# Designing a nanobody against rubrerythrin

The target is rubrerythrin from Rhodospirillales, possibly a single domain of the protein.

Target sequence: MRMDTVSPMDTLEDFIAHAIALEEDSAIRFDDMADALDVHQNHEVTVLFRKMAHFSRLHLAEAQKLAEGLTLPRFKPWEYKWPQAEPPETPELDATHYLMTPHHALVMALESEKRGHAYYAGLAQSHANARIRELAQEFAEEEAEHVALLEAMMAKYPAPPADWDEDMDPPVSVD

Starting nanobody, numbered sequentially along the chain: EVQLVESGGGVVQPGGSLRLSCVASRISESLDFMAWYRQTPGNQRDWLATINDQGTAYYADSVKGRFTVSRDNAKNTVYLQMNSLRPEDTALYYCRDFLLDYWGQGTLVTVSS

Backbone model:
Amino acid sequence: MRMDTVSPMDTLEDFIAHAIALEEDSAIRFDDMADALDVHQNHEVTVLFRKMAHFSRLHLAEAQKLAEGLTLPRFKPWEYKWPQAEPPETPELDATHYLMTPHHALVMALESEKRGHAYYAGLAQSHANARIRELAQEFAEEEAEHVALLEAMMAKYPAPPADWDEDMDPPVSVD
Amino acid sequence: EVQLVESGGGVVQPGGSLRLSCVASRISESLDFMAWYRQTPGNQRDWLATINDQGTAYYADSVKGRFTVSRDNAKNTVYLQMNSLRPEDTALYYCRDFLLDYWGQGTLVTVSS
């Protein structure tokens, strides 16, 4: 049973509201990660993330155009059917600004894009509304491309070797 | 500025094969992320495959197992080997430098019985 402020996820308005939230959060997160990586001179990954933010904004604009003339539900972050699908205010945001490596940023982005893909792919396969299935299929295909791009970039930036003994927590091996 | 030129398109019967080439010119550095797309009239471009500068490739489900992307960095060329072609593969095929967002003019593939 849902609270009065949450609508079931079975109407076009619900789908559009979720799509807007997902794409808006994705664009913001990609730009935030790009800003953090730019501080560390990771130009190639920074450019990729700027492109990903741009593509998320194109999807956002498409979803907003679909919303013209509709009254969309307003969901709190915890009310979406895919809870925490887009991380609104997690402790990892602070880590993004200070100690982000290209590998860590790519892992975060990849996990987010895989969740987005699974979300849209699930709707494309099983939703009762044919228009929602069509839209979700288009978005799922774009998310699959994004996953592939992130995987291709991550192959170039593997996890750092485990040169450190975590039991020691040494900030100082400065050779 | 980067200029991308696709070639190798043509007419082929179902079940046949074609190899497309995408040659990049006017670059001062090696190609990085290259991708192949296709487009039918009235539709948006569909992503097919992506390849990084190390030769690692990823594919859309619709072509996985039938298409293979490869590259020759010495020639600034990316290839798309298409096998087991079907009529629905009929399209204008484009290559793209994803990071710089440069597109070629496309090469037409027609699969008809």
């Amino acid at each position: 049973m849902r609270m009065d402020t949450v609508s079931p996820m079975d109407t076009l308005e619900d789908f559009i509201a979720h799509a807007i939230a997902l794409e808006e959060d994705s664009a913001i997160r990609f730009d935030d990660m790009a800003d953090a990586l730019d501080v560390h001179q990771n130009h190639e990954v920074t450019v990729l993330f700027r492109k990903m933010a741009h593509f998320s904004r194109l999807h956002l604009a498409e979803a907003q155009k679909l919303a013209e003339g509709l009254t969309l539900p307003r969901f709190k972050p915890w009310e979406y059917k895919w809870p925490q699908a887009e991380p609104p205010e997690t402790p990892e945001l602070d880590a993004t600004h200070y100690l982000m490596t290209p590998h860590h940023a790519l892992v975060m982005a990849l996990e987010s894009e895989k969740r987005g893909h699974a979300y849209y792919a699930g709707l494309a396969q099983s939703h009762a509304n044919a228009r929602i299935r069509e839209l979700a299929q288009e978005f799922a295909e774009e998310e699959a491309e994004h996953v592939a791009l992130l995987e291709a970039m991550m192959a170039k930036y593997p996890a750092p070797p485990a040169d450190w003994d975590e039991d020691m927590d040494p900030p100082v091996s400065v050779d | 500025e980067v200029q991308l030129v696709e070639s190798g398109g043509g007419v082929v019967q179902p079940g046949g094969s074609l190899r497309l080439s995408c040659v990049a010119s006017r670059i001062s550095e090696s190609l990085d992320f290259m991708a192949w797309y296709r487009q039918t009239p009235g539709n948006q471009r569909d992503w097919l495959a992506t390849i990084n500068d190390q030769g690692t490739a990823y594919y859309a489900d619709s072509v996985k197992g039938r298409f293979t992307v490869s590259r020759d960095n010495a020639k600034n060329t990316v290839y798309l080997q298409m096998n087991s072609l079907r009529p629905e593969d009929t399209a204008l095929y484009y290559c793209r430098d994803f990071l710089l967002d440069y597109w070629g003019q496309g090469t037409l593939v027609t699969v008809s019985s």

Every structure and binding effect described here comes from computational prediction, and none has been measured.

1. Is the D32M variant likely to gain or lose affinity for the target? It is predicted to lose a great deal. In the starting nanobody, our working design, Asp32 of CDR1 forms a salt bridge with the target's Lys156 while lying near the like charge of the target's Glu44. Methionine removes both attraction and repulsion, and the variant cannot be placed reliably on the target. The aspartate may contribute more than its awkward neighbor costs.

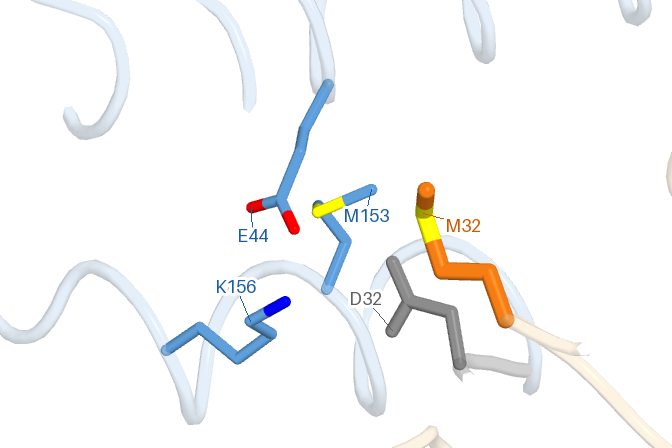
D32M near target residues Glu44, Met153 and Lys156, with the old side chain in gray, the new one in orange and the target's residues in blue. Here and below, any dashes link polar atoms that lie close in one sampled model; only those that persist from model to model count as bonds in the text.

2. Does Y58L improve recognition of the target? No, predicted recognition worsens sharply. The binder's Tyr58, in CDR2, lies against the target's Ala148, Glu151 and Ala152, and with leucine no dependable binding arrangement emerges. Alanines leave a helix surface low and open, which a broad ring may cover better than a shorter, branched chain.

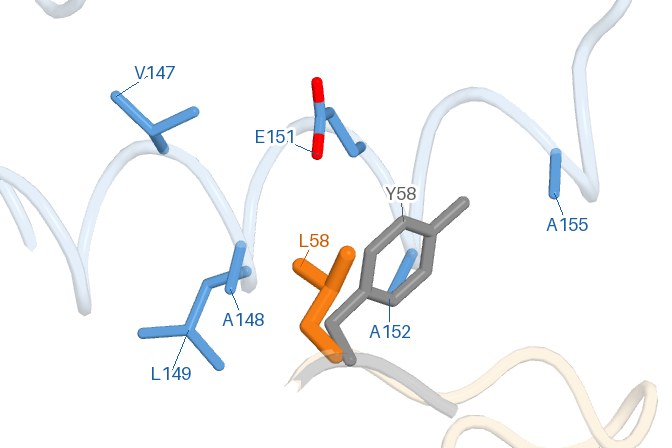
Y58L laid onto the earlier design's pose, with target residues Ala148, Glu151 and Ala152 among those drawn.

3. Is F98E an upgrade? No, it is predicted to be a severe downgrade. Phe98, in the binder's CDR3, rests among the target's Leu48, Lys51, Phe55 and Leu149. Glutamate might in principle pair with that lysine, but the modelled complex becomes uncertain. The patch is mostly hydrophobic, and drawing a charge out of water into it is probably costly.

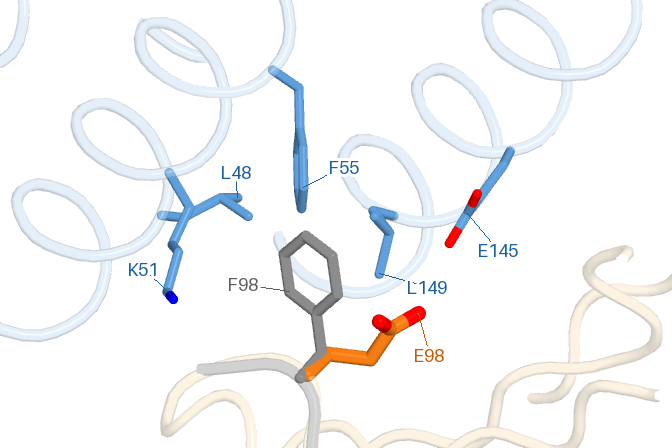
F98E laid onto the earlier design's pose, beside target residues Leu48, Lys51, Phe55 and Leu149.

4. What is your verdict on Y58N: a help, a hindrance or neither? A major hindrance, by prediction. Asparagine can make hydrogen bonds, but it offers little to replace the tyrosine ring's contact with the target's Ala148, Glu151 and Ala152. The variant finds no convincing position, which suggests that a small polar group is a poor substitute here.

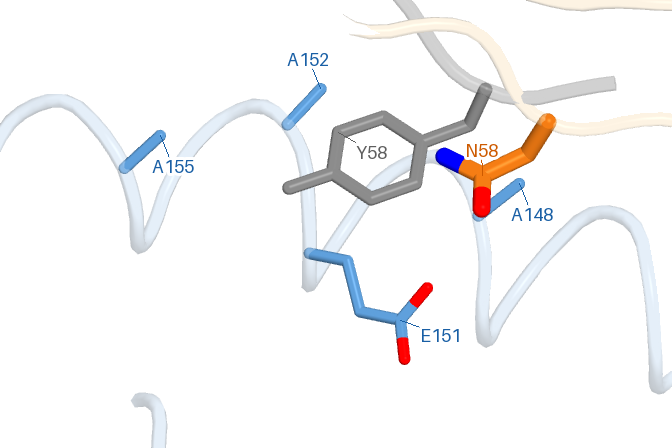
Y58N beside target residues Ala148, Glu151, Ala152 and Ala155.

5. Would you expect D53V to gain or lose affinity? The prediction is a heavy loss. The binder's Asp53, in CDR2, forms its own salt bridge with the target's Lys156 and also sits near the target's Glu44. Valine has no way to pair with a charge, and the way the variant binds is left unresolved. Keeping the lysine partnered seems to matter more than escaping the glutamate.

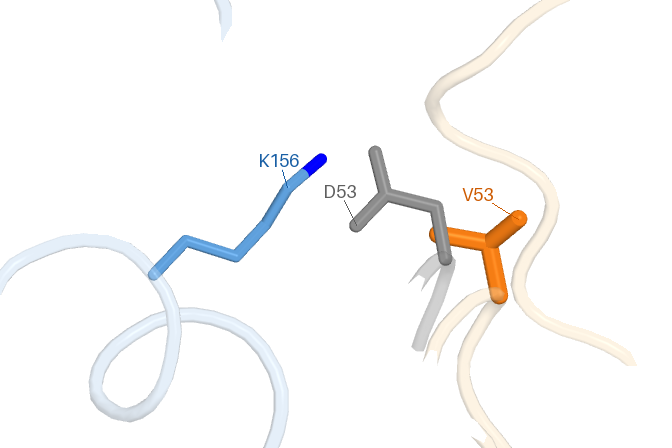
D53V next to the target's Lys156.

6. Does D53E give better recognition of the target? No, recognition is predicted to worsen. Glutamate keeps the salt bridge to the target's Lys156 and no longer sits close to the target's Glu44, so the contacts alone do not explain the decline. Its extra methylene may make the pairing more flexible or less well aligned. The working design keeps Asp53.

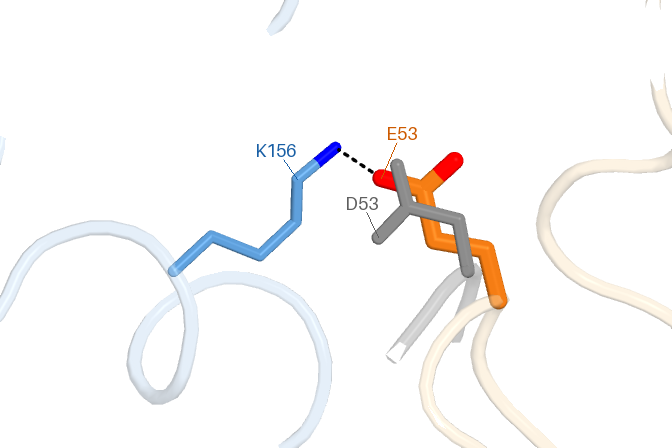
D53E alongside the target's Lys156.

7. Does F98M count as an upgrade? Yes, a predicted upgrade. Of the target residues around the old ring, Leu48, Lys51, Phe55 and Leu149, methionine keeps contact only with Leu149. Meanwhile, the backbone of the binder's neighboring Leu99 gains a hydrogen bond to the target's Lys51. A flexible side chain that remains hydrophobic may let CDR3 settle more favorably, even though it touches less. F98M joins the working design.

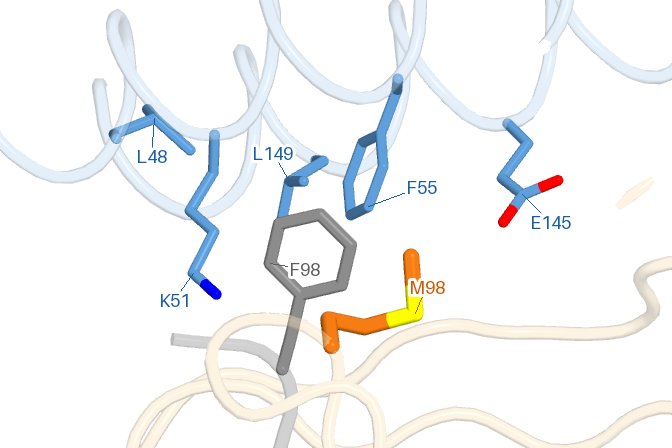
F98M among target residues Leu48, Lys51, Phe55, Glu145 and Leu149.

8. Is Y58R a help, a hindrance or neither for binding? A serious predicted hindrance. In the working design, the binder's Tyr58 covers the target's Ala148, Glu151 and Ala152 and now also hydrogen-bonds to the backbone of Glu151. Arginine could conceivably reach that glutamate's charge, yet the variant yields no trustworthy complex. A long, charged chain apparently cannot stand in for the ring.

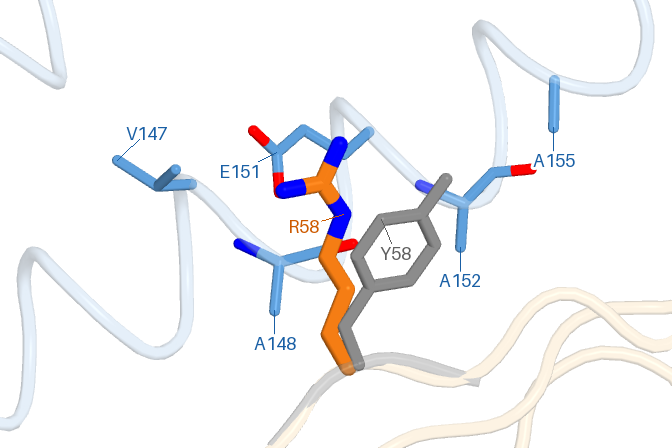
Y58R laid onto the earlier design's pose, near target residues Ala148, Glu151 and Ala152.

9. Is affinity likely to rise or fall with Q54W? It is predicted to fall steeply. The binder's Gln54, in CDR2, only grazes the target's Ala155 and Lys156. Tryptophan offers far more surface, but the variant cannot be positioned with any certainty. Such light original contacts say little about why, though the bulky ring might crowd the target or disturb the loop carrying the binder's Asp53.

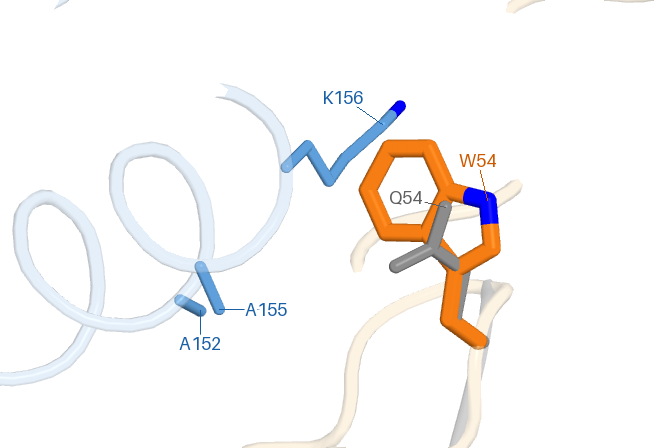
Q54W laid onto the earlier design's pose, near target residues Ala152, Ala155 and Lys156.

10. Does the nanobody recognize the target better with D53W? No, it is predicted to do much worse. The binder's Asp53 both leans against the target's Lys156 and pairs with its charge. An aromatic ring can sometimes cradle a lysine, but here no credible binding mode appears. Tryptophan gives up the salt bridge and adds bulk, and either could contribute to the loss.

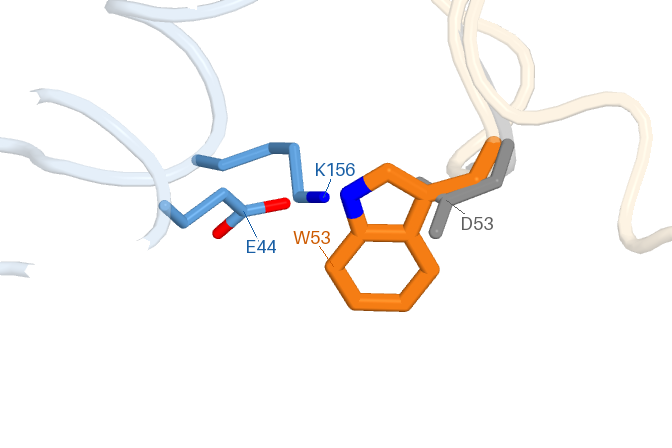
D53W laid onto the earlier design's pose, with target residues Glu44 and Lys156.

11. Is L99Q an upgrade? No, the prediction makes it more of a sidegrade. Leu99, in the binder's CDR3, touches the target's Leu48 and makes a backbone hydrogen bond to the target's Lys51. Glutamine loses both and merely brushes Lys51, while the binder's Gln54 settles against the target's Lys156. That gain may offset the losses, or position 99 may simply be tolerant. The working design keeps leucine.

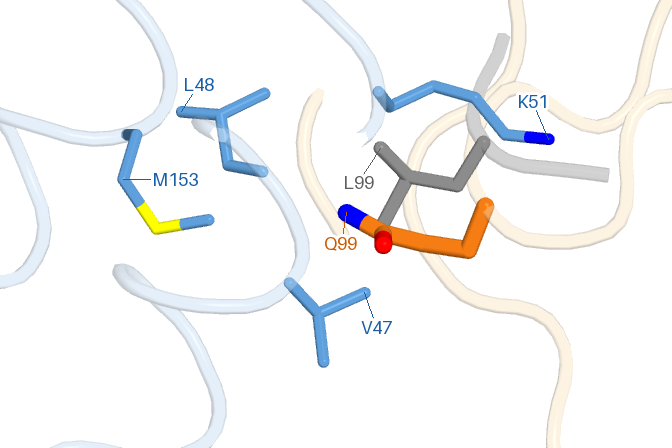
L99Q near target residues Val47, Leu48, Lys51 and Met153.

12. How would you judge D53N: help, hindrance or neither? A large hindrance, according to the prediction. Asparagine has nearly the size and shape of aspartate but is neutral, so it cannot keep the salt bridge with the target's Lys156. The variant has no reliable placement. Because so little else changes, this is the clearest hint that the binder needs the negative charge itself at position 53.

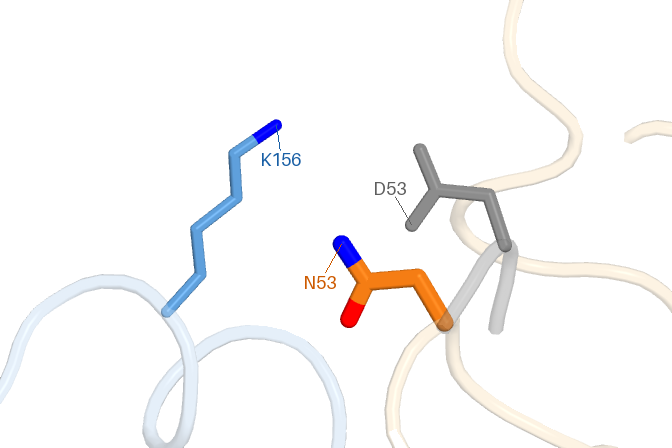
D53N beside the target's Lys156.

13. With Met98 now in the binder, is Y58L likely to gain or lose affinity? A large loss is predicted. Leucine lacks both the ring that covers the target's Ala148, Glu151 and Ala152 and any side-chain group able to hydrogen-bond to the Glu151 backbone. As on the starting nanobody, the complex is poorly defined, so the CDR3 change does not appear to relieve the need for tyrosine.

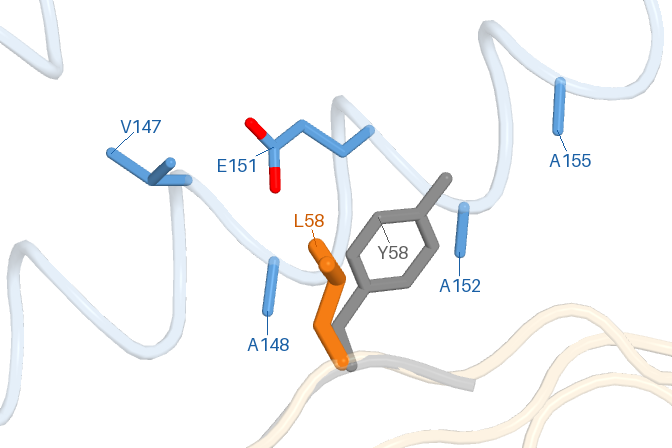
Y58L laid onto the pose of the earlier, Met98-containing design, near target residues Ala148, Glu151 and Ala152.

14. Does L99M improve recognition of the target? Yes, predicted recognition improves. The binder's residue 99 keeps its backbone hydrogen bond to the target's Lys51, while its side chain moves from the target's Leu48 to Val47. Unbranched methionine may reach a more comfortable hydrophobic contact without pulling the backbone away. Glutamine, similar in length but polar, made neither interaction and brought no gain. The working design now carries F98M+L99M.

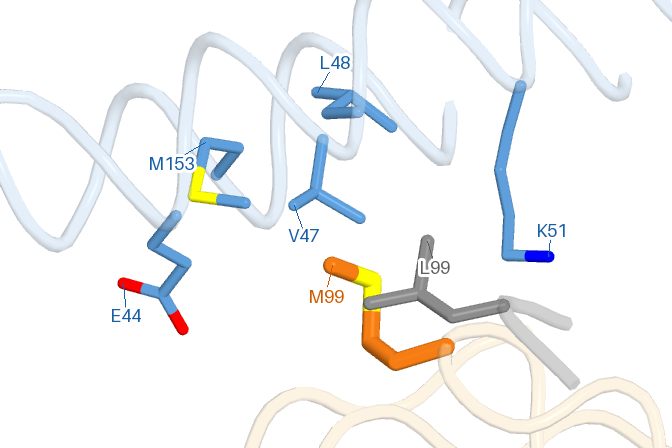
L99M among target residues Glu44, Val47, Leu48, Lys51 and Met153.

15. Would Y58S be an upgrade? No, a steep downgrade in predicted binding. Serine still touches the target's Ala148, but the contacts with the target's Glu151 and Ala152 disappear, along with the hydrogen bond to the Glu151 backbone. It has a hydroxyl, as tyrosine does, but probably lacks the reach to use it and the surface to cover the helix.

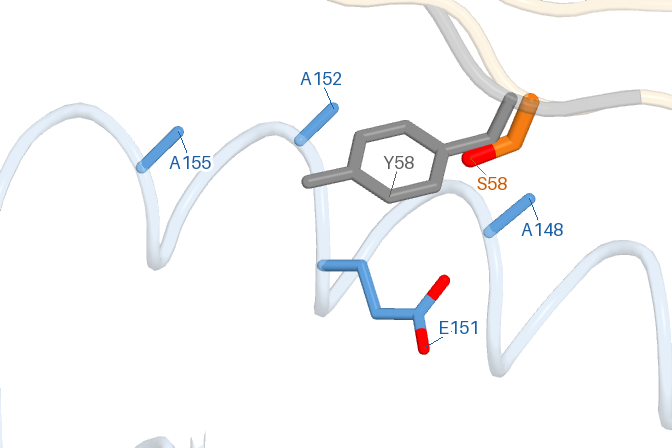
Y58S facing target residues Ala148, Glu151, Ala152 and Ala155.

16. What about Q54E: a help, a hindrance or neither? Neither, really, as far as the prediction goes. The binder's glutamine skims the target's Ala155 and Lys156, and glutamate skims only Lys156, without forming a salt bridge. This position at the rim seems to accept a side chain of similar size, but a charge that finds no close partner adds little. Gln54 stays in the working design.

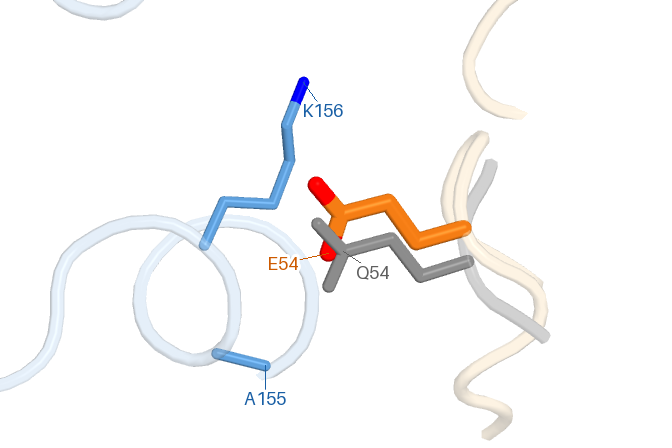
Q54E near target residues Ala155 and Lys156.

17. Should Y58K gain or lose affinity for the target? It is expected to lose much of it. Lysine replaces the ring lying over the target's Ala148, Glu151 and Ala152 with a slender, positively charged chain, and no binding geometry can be trusted. As with arginine, the chance of attracting Glu151 does not seem to make up for tyrosine's flat surface and its hydrogen bond to the target's backbone.

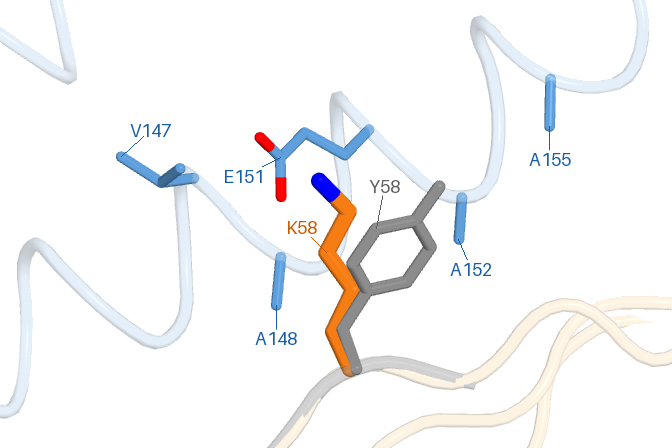
Y58K laid onto the earlier design's pose, beside target residues Ala148, Glu151 and Ala152.

18. Does D53E improve recognition when the binder carries both CDR3 methionines? No, predicted recognition worsens greatly, a larger setback than the same change caused in the starting nanobody. The salt bridge to the target's Lys156 survives, but the snug side-chain contact that aspartate makes with that lysine is lost. This suggests that position 53 depends on length and fit as well as charge.

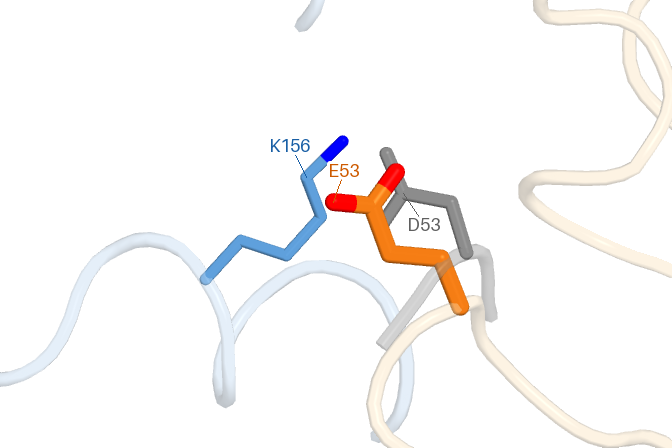
D53E in the design carrying Met98 and Met99, next to the target's Lys156.

The best design overall is F98M+L99M, which is predicted to bind better than the starting nanobody, although its modelled interface is only moderately certain.

Final sequence: EVQLVESGGGVVQPGGSLRLSCVASRISESLDFMAWYRQTPGNQRDWLATINDQGTAYYADSVKGRFTVSRDNAKNTVYLQMNSLRPEDTALYYCRDMMLDYWGQGTLVTVSS

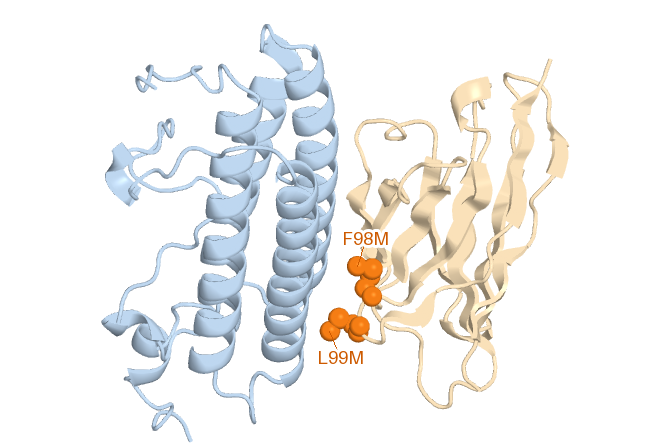
The whole final complex, with the target in pale blue, the binder in pale orange and the changed side chains, Met98 and Met99, as orange spheres.

What does this target want from a binder? The predictions favor covering its helical surface with aromatic side chains and pairing its charges precisely. Tyrosine at binder position 58 spans the target's Ala148, Glu151 and Ala152, and every aliphatic, small polar or positive replacement tried fares far worse. Aspartate at binder position 53 suits the target's Lys156, where both neutral residues and the longer glutamate are disfavored. The binder's Asp32 is also worth keeping over methionine, though its salt bridge is absent from the final model and its role is therefore uncertain.

In CDR3, the predictions favor flexible hydrophobic side chains: Met98 against the target's Leu149, and Met99 against the target's Val47 with a backbone hydrogen bond to its Lys51. Avoid a negative charge at binder position 98 and a bulky ring at binder position 54.

The rest of the modelled interface was never varied, so its preferences are untested. The binder's Phe33 lies against the target's Leu149, Ala152, Met153 and Lys156, and its Asn52 hydrogen-bonds to the backbone of that Ala152. The binder's Trp47 covers the target's Ala144, Glu145 and Ala148, while the binder's Tyr37 and Arg96 hold that same Glu145 through a hydrogen bond and a salt bridge, respectively.